User: The target is a Sel1 repeat protein from Acidovorax sp. Leaf78.

Target sequence: MMNLGFFYDEGLGTPASKHLAKIWYRKARHAGDFVASNNLAILFRERHAHRSSFHWFRKAALDGDGDAWVELAKCHLKGSGTSLSAARARECLRRAMRSRFITPAGREEAQALLRVQGVLQSLRYRRS

Starting nanobody: QVQLVESGGGLVQAGGSLRLSCAASGYTPGIALIGWYRQAPGKERELVAGIVVIIDKTYYADSVKGRFTISRDNAKNTVYLQMNSLKPEDTAVYYCAALLKKTPGGPYWGQGTQVTVSS

Co-folded model of the target and the binder:
């Protein structure tokens, strides 16, 4: 996807082609921004610096990375780098589902976690 | 797709123990949640214990915390429910259940196994 911007910029020479190249350059630059944040988040997680890892996943997510929204949801469900919050996890998953920049695997996982949360809420309502 | 077969139910005295097993077969890597529900006569089916595979975390209903333990043996594709300090109110049909990552809707269900706790 990133390489299409360079292809359109160099190869086609039409006004429509140049417009498409601008669109692809913006998508490529934007994706590059949250890829760097995502990589930092993973590095901090590997070092067990969970608060820092959460911060960089949050930055990637706010920059439009739908897969980072899924990682934030997992953090909220586990209390990793943040407090436990089913409500915040659910909001992160909804944002993941609306993201334009999410992998098929990330979308599948977000959908599965939303269904799991529905099931787990029955435990909270059934306590006596 | 996924098949779930329960075993280990039976009749037991109050205060006793049972261990339920759920053998999973088919496409088990696609499981998002696997666990145990129960249904007593005249009541709705309720989640008792589960493993959320995606985050590797166990969950329990408040009514069974400290008495029941869910565990998994990945080599055998089997989930266990160790039930200790059983009470007559634990009497129910126990169902193994799995939610899949890709398939929307409710869980795949096993056939159920009866647990009866006498006083």
């Amino acid at each position: 996807m990133m390489n299409l911007g360079f292809f359109y910029d160099e190869g086609l020479g039409t006004p429509a082609s140049k417009h498409l190249a601008k669109i692809w350059y913006r998508k490529a630059r934007h994706a590059g921004d949250f890829v760097a944040s995502n990589n930092l988040a993973i590095l901090f997680r590997e070092r067990h610096a969970h608060r820092s890892s959460f911060h960089w996943f949050r930055k990637a997510a706010l920059d439009g990375d739908g897969d980072a929204w899924v990682e934030l949801a997992k953090c909220h469900l586990k209390g990793s780098g943040t407090s436990l919050s089913a409500a915040r996890a659910r909001e992160c998953l909804r944002r993941a589902m609306r993201s334009r920049f999410i992998t098929p695997a990330g979308r599948e996982e977000a959908q599965a976690l939303l269904r799991v949360q529905g099931v787990l809420q029955s435990l909270r309502y059934r306590r006596s | 797709q996924v098949q779930l077969v329960e075993s280990g139910g039976g009749l037991v005295q109050a205060g006793g123990s049972l261990r339920l097993s759920c053998a999973a077969s088919g496409y088990t890597p696609g499981i998002a949640l696997i666990g145990w529900y129960r249904q007593a006569p005249g009541k709705e089916r309720e989640l008792v214990a589960g493993i959320v595979v995606i985050i590797d975390k166990t969950y329990y209903a408040d009514s069974v915390k400290g008495r029941f333990t869910i565990s998994r043996d990945n080599a055998k594709n089997t989930v266990y429910l160790q039930m200790n300090s059983l009470k007559p109110e634990d009497t129910a049909v126990y169902y193994c259940a799995a939610l899949l990552k890709k398939t929307p809707g409710g869980p795949y269900w096993g056939q159920g196994t009866q647990v009866t706790v006498s006083s």

All structures and all gains or losses in binding here come from computation, with no measurement to confirm them.

What does A32→L do in the binder's CDR1?

Expert: Predicted affinity is about the same, so the start remains the running best. A32 only grazes target A112 and V116, whereas leucine rests against A112. Contacts appear with target L123 and R115, but binder K101 leaves target A112 and binder K102 leaves target E108, so gains and losses may cancel.

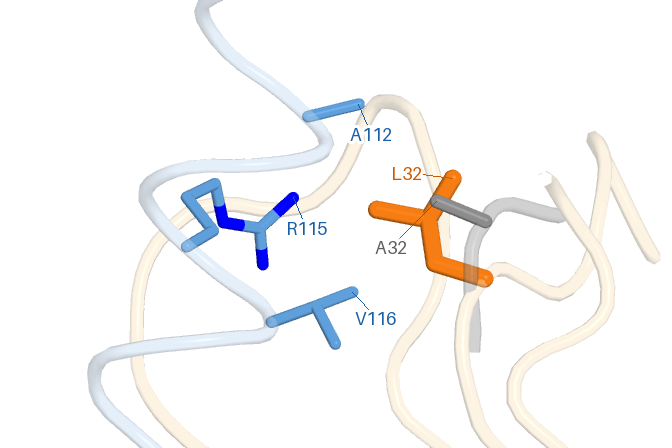
A32→L beside target A112, R115 and V116, with the old side chain gray, the new one orange and target residues blue. Only one of the repeated predictions is pictured each time, with dashes for its possible hydrogen bonds; only those that persist from model to model count as bonds in the text.

User: What about P29→S in the same loop?

Expert: The calculation favors it, and it becomes the running best. Neither proline nor serine makes a lasting contact with the target, so the contacts do not explain the gain.

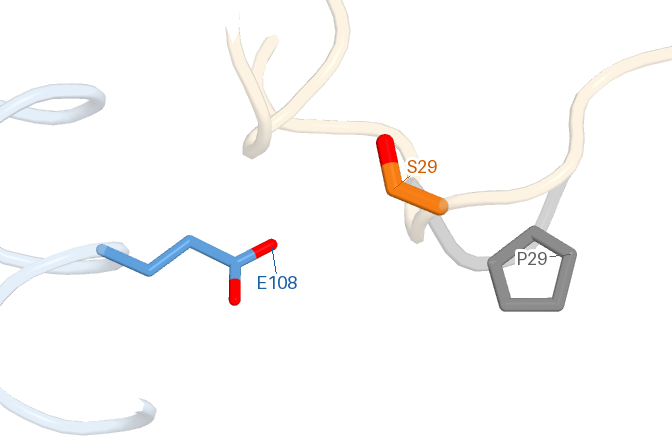
P29→S with target E108, the old binder overlaid on the new pose.

User: And V52→Y/I55→T/Y59→V in CDR2?

Expert: This design is expected to be a far weaker binder, and it has no reliable bound structure. Beforehand, V52 sits against target V116 and L120, I55 against target K74, L77 and K78, and Y59 against L120. Extra bulk at 52 and less nonpolar surface at 55 and 59 could each spoil that fit.

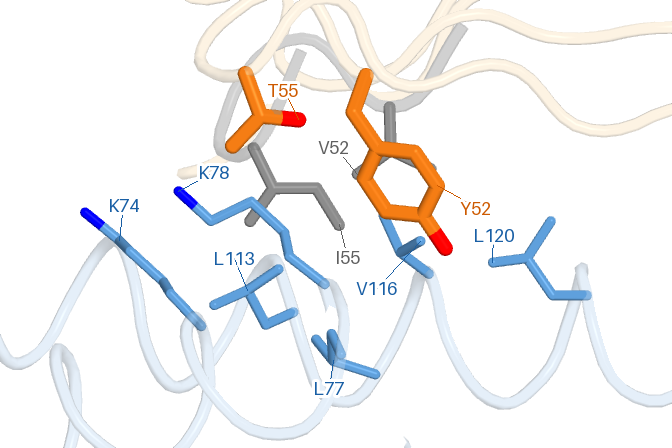
V52→Y/I55→T overlaid on the earlier pose, with target K74, L77, K78, L113, V116 and L120.

User: How does L100→I in CDR3 fare?

Expert: Predicted affinity is far lower, and the binder's placement becomes uncertain. L100 hydrogen-bonds to target R115 through its backbone. Isoleucine branches closer to the backbone, which might disturb the loop shape behind that bond.

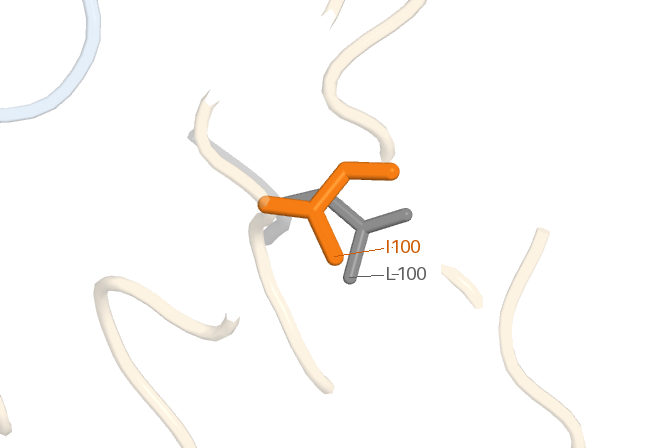
L100→I, with no target residue near enough to draw.

User: What happens with A32→E?

Expert: It is strongly disfavored by the calculation, which finds no convincing complex. Alanine lies at the edge of target A112 and V116. Leucine is tolerated here, so the likely trouble is a charge beside nonpolar residues that cannot compensate it.

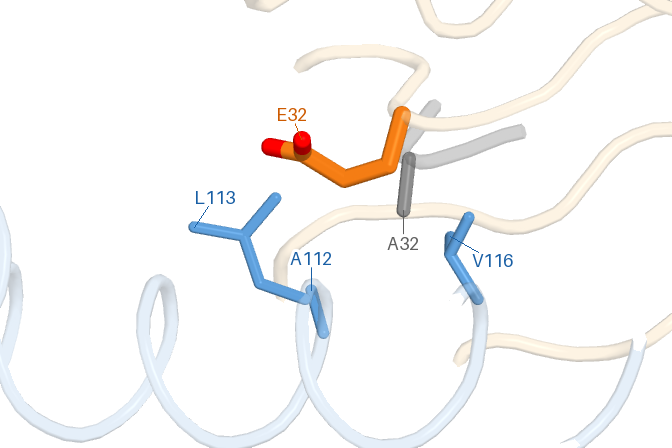
A32→E beside target A112, L113 and V116.

User: And L33→I/K57→L/L99→V, across the three CDRs?

Expert: A much weaker binder is expected, with no dependable pose. In the running best, L33 meets target V119, K57 hydrogen-bonds to the backbone of target L77, and L99 brushes target R115, V116 and V119. A leucine side chain cannot donate that bond, and the other replacements reshape nonpolar contacts, but their effects cannot be separated.

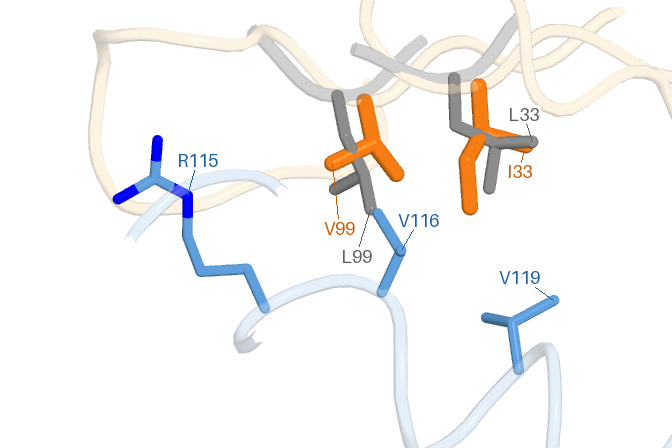
L33→I/L99→V with target R115, V116 and V119.

User: What comes of S29→F/L100→K/T103→R?

Expert: Predicted affinity drops sharply, and no clear binding mode emerges. S29 has no stable contact, while the L100 backbone bonds to target R115 and binder T103 skims it. New positive charges near that arginine may be repelled, though the uncharged isoleucine at 100 also fares badly.

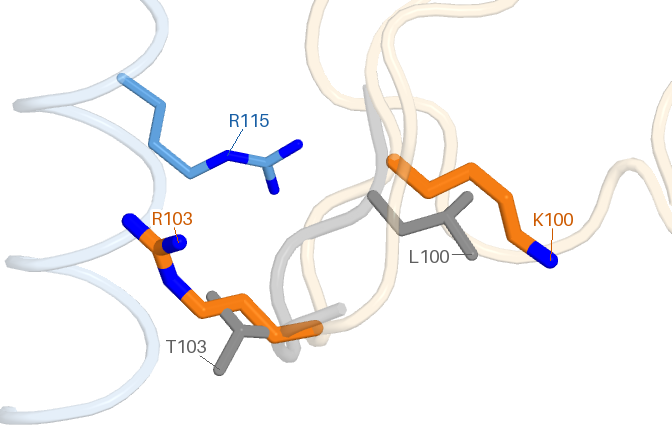
L100→K/T103→R near target R115.

User: What about L33→T alone?

Expert: The calculation heavily disfavors it and cannot place the binder reliably. L33 lies against target V119 on a helix. Threonine is shorter and more polar, so this patch probably needs leucine's nonpolar reach or shape.

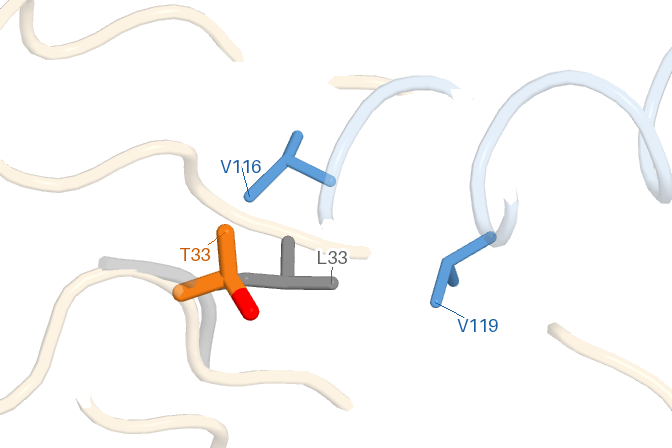
L33→T overlaid on the earlier pose, with target V116 and V119.

User: How does I54→L/T58→S/K101→P compare?

Expert: Predicted affinity is higher, and all three join S29 in the running best. In CDR2, L54 keeps isoleucine's contacts with target E109 and L113, and position 58 has no steady contact either way. In CDR3, proline stays against target A112 but gives up lysine's contact with E108, salt bridge to E109 and backbone bond to R115. A better fit at 54 or a stiffer CDR3 might outweigh those losses, but this design isolates neither.

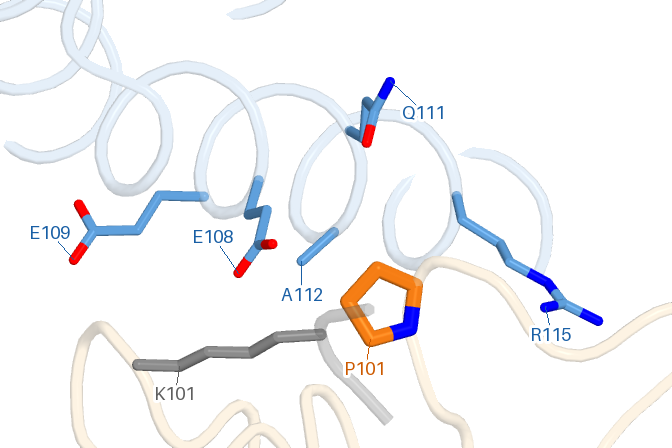
K101→P with target E108, E109, Q111, A112 and R115.

User: And A32→P/P101→L/G106→P?

Expert: This is expected to be a weaker binder. Position 32 still meets target A112, but L101 only skims target E108, E109 and A112, and position 106 loses its faint touch on target R115. Binder E46 gains a salt bridge to target R126, and binder G105 a backbone bond to R115. The looser seating at 101 may cost more than these return, though the new prolines could also matter.

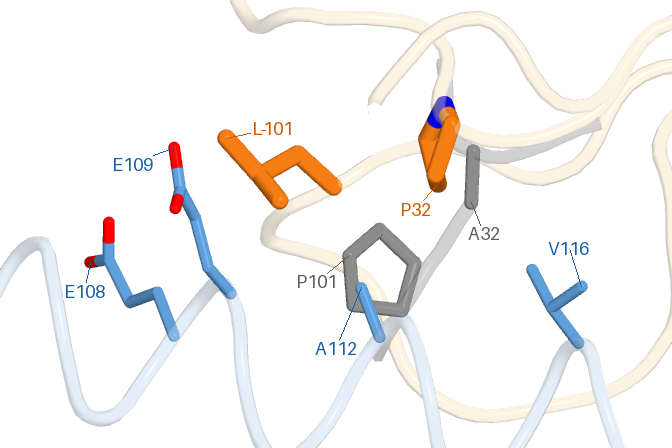
P101→L/A32→P with target E108, E109, A112 and V116, the old binder overlaid on the new pose.

User: What does L54→R/G105→N/G106→L do?

Expert: It lowers predicted affinity greatly and leaves the pose unresolved. L54 nestles against target E109 and L113, and both CDR3 glycines lightly touch target R115. Arginine may suit nonpolar L113 poorly, or the loop may need glycine's backbone freedom.

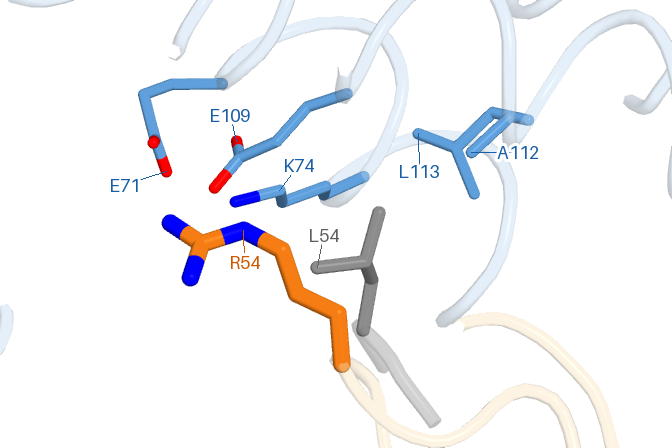
L54→R overlaid on the earlier pose, with target E71, K74, E109, A112 and L113.

User: And P107→L in CDR3?

Expert: A stronger binder is expected, so L107 enters the running best. Neither residue holds a contact with the target, and the backbone bond from binder L100 to target R115 disappears. The contacts leave this gain unexplained.

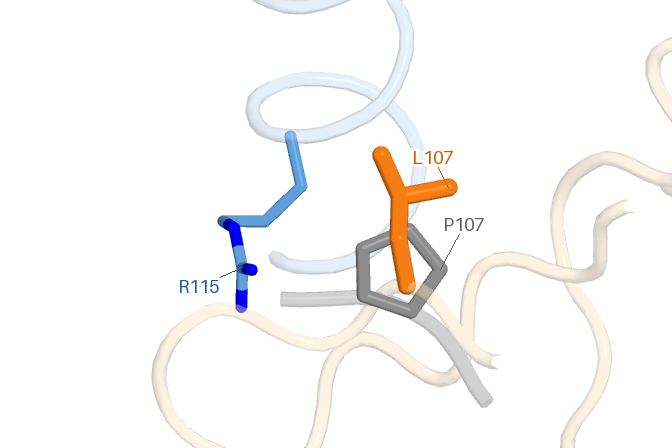
P107→L with target R115.

User: How about Y59→I?

Expert: The calculation has no real preference, and Y59 stays. Tyrosine meets target L120 and Y125, while isoleucine keeps only L120. Binder L33 gains target V116 and L120 as framework L47 loses target L123, which looks like an even exchange of nonpolar contacts.

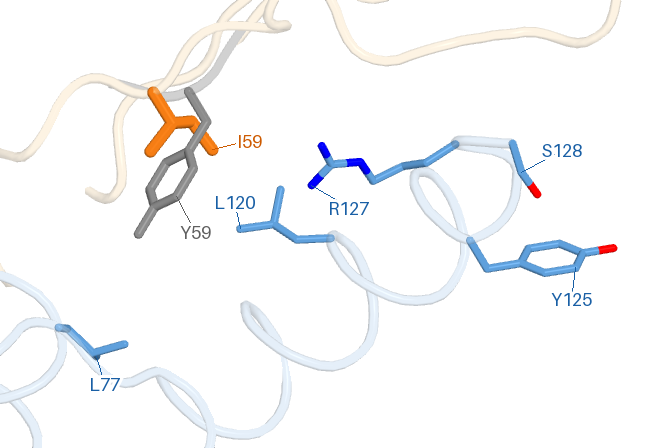
Y59→I with target L77, L120, Y125, R127 and S128.

User: What follows from A32→L/L54→Y/Y59→E?

Expert: Predicted affinity is far lower. Locally, contacts grow: L32 and Y54 both press on target A112, and E59 keeps target L120 while forming a salt bridge with R124. However, binder P101 loses A112, binder K102 loses its salt bridge to target E108, and binder L33 shifts from target V119 to V116 and L120. The larger residues may crowd CDR3 away from the helix.

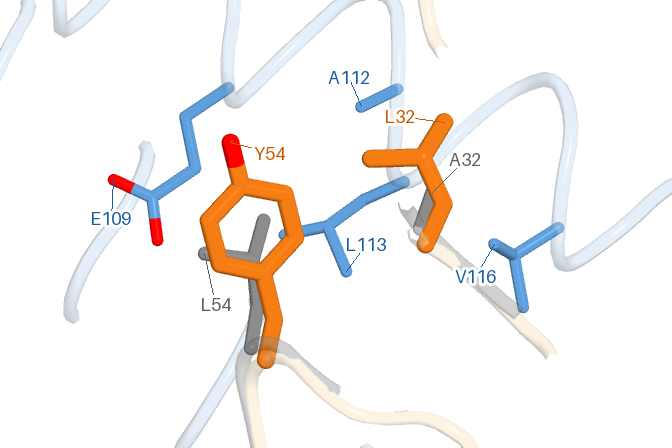
L54→Y/A32→L beside target E109, A112, L113 and V116.

User: What if L54→I restores the original residue?

Expert: The reversal is disfavored by the calculation, so L54 stays. Both isomers contact target E109 and L113, suggesting a difference in fit from where the side chain branches. This isolates a preference for leucine, which probably contributes to the earlier gain from I54→L/T58→S/K101→P.

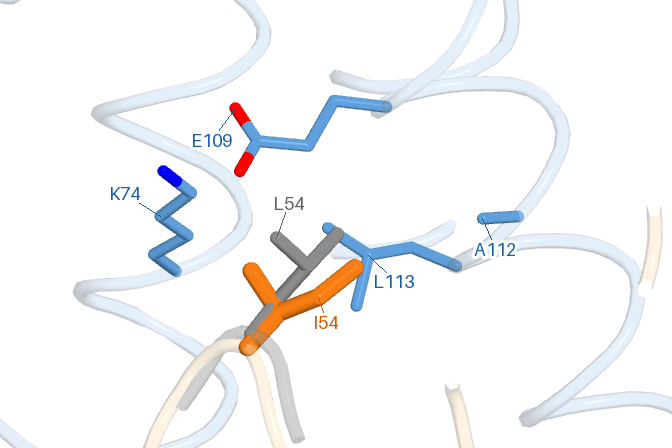
L54→I with target K74, E109, A112 and L113.

User: And L54→Y/K57→L/G105→D?

Expert: The design is expected to bind far more weakly. Y54 again adds target A112 while binder P101 loses it. L57 merely grazes target L77, without lysine's hydrogen bond. D105 keeps the backbone bond to target R115, and binder L100 regains its own. Crowding by tyrosine and the missing bond at 57 are plausible causes, though neither is tested alone.

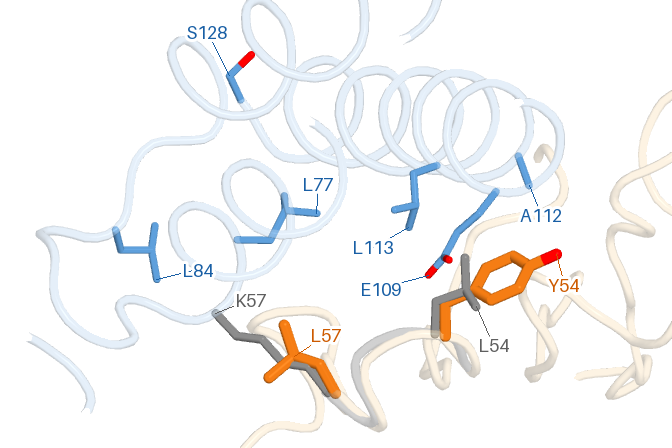
L54→Y/K57→L with target L77, L84, E109, A112, L113 and S128.

User: What about K102→I in CDR3?

Expert: Predicted affinity is essentially unchanged, and the running best keeps K102. Its salt bridge with target E108 gives way to a glancing contact with target R115, so that charge pair seems to add little.

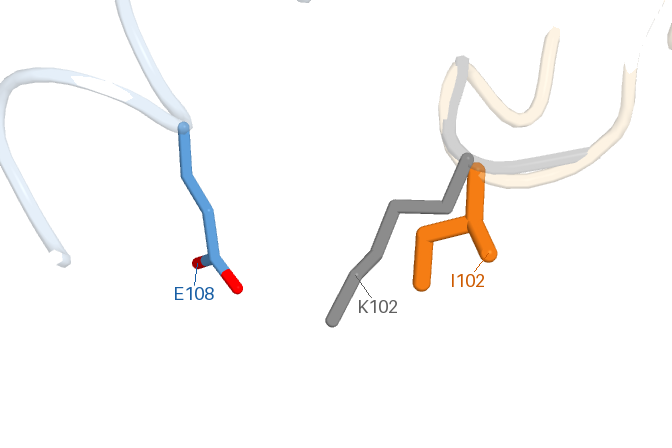
K102→I with target E108.

User: Which design is best overall?

Expert: It carries P29→S/I54→L/T58→S/K101→P/P107→L, with a confidently modelled interface and far higher predicted affinity than the start.

Final sequence: QVQLVESGGGLVQAGGSLRLSCAASGYTSGIALIGWYRQAPGKERELVAGIVVLIDKSYYADSVKGRFTISRDNAKNTVYLQMNSLKPEDTAVYYCAALLPKTPGGLYWGQGTQVTVSS

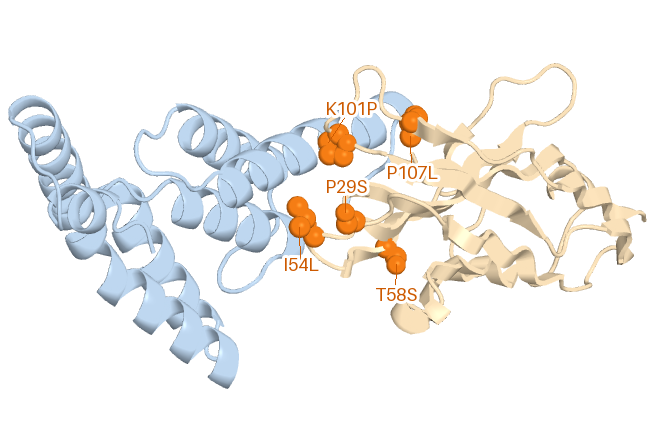
The final complex, with the target pale blue, the binder pale orange and side chains that differ from the start as orange spheres.

User: What does this target want from a binder?

Expert: The predictions favor closely fitting nonpolar side chains along its helical surface: binder L54 on target L113, V52 and L99 on target V116, L33 on target V119, and L47 on target L123. Single replacements support leucine at 33 and 54, while either tyrosine or isoleucine at 59 serves against target L120. Binder I55 and K57 engage the region around target L77 through packing and a hydrogen bond, though neither is varied alone.

In CDR3, the favored arrangement seats P101 against target A112, with the backbones of P101 and G105 bonding to target R115. Binder L100 is best retained, and S29 and L107 are preferred to proline despite lacking steady contacts.

The calculations disfavor a negative charge at 32, threonine at 33 and isoleucine at 100, as well as the combinations carrying tyrosine or arginine at 54. They give little reason to pursue extra salt bridges at the expense of nonpolar fit.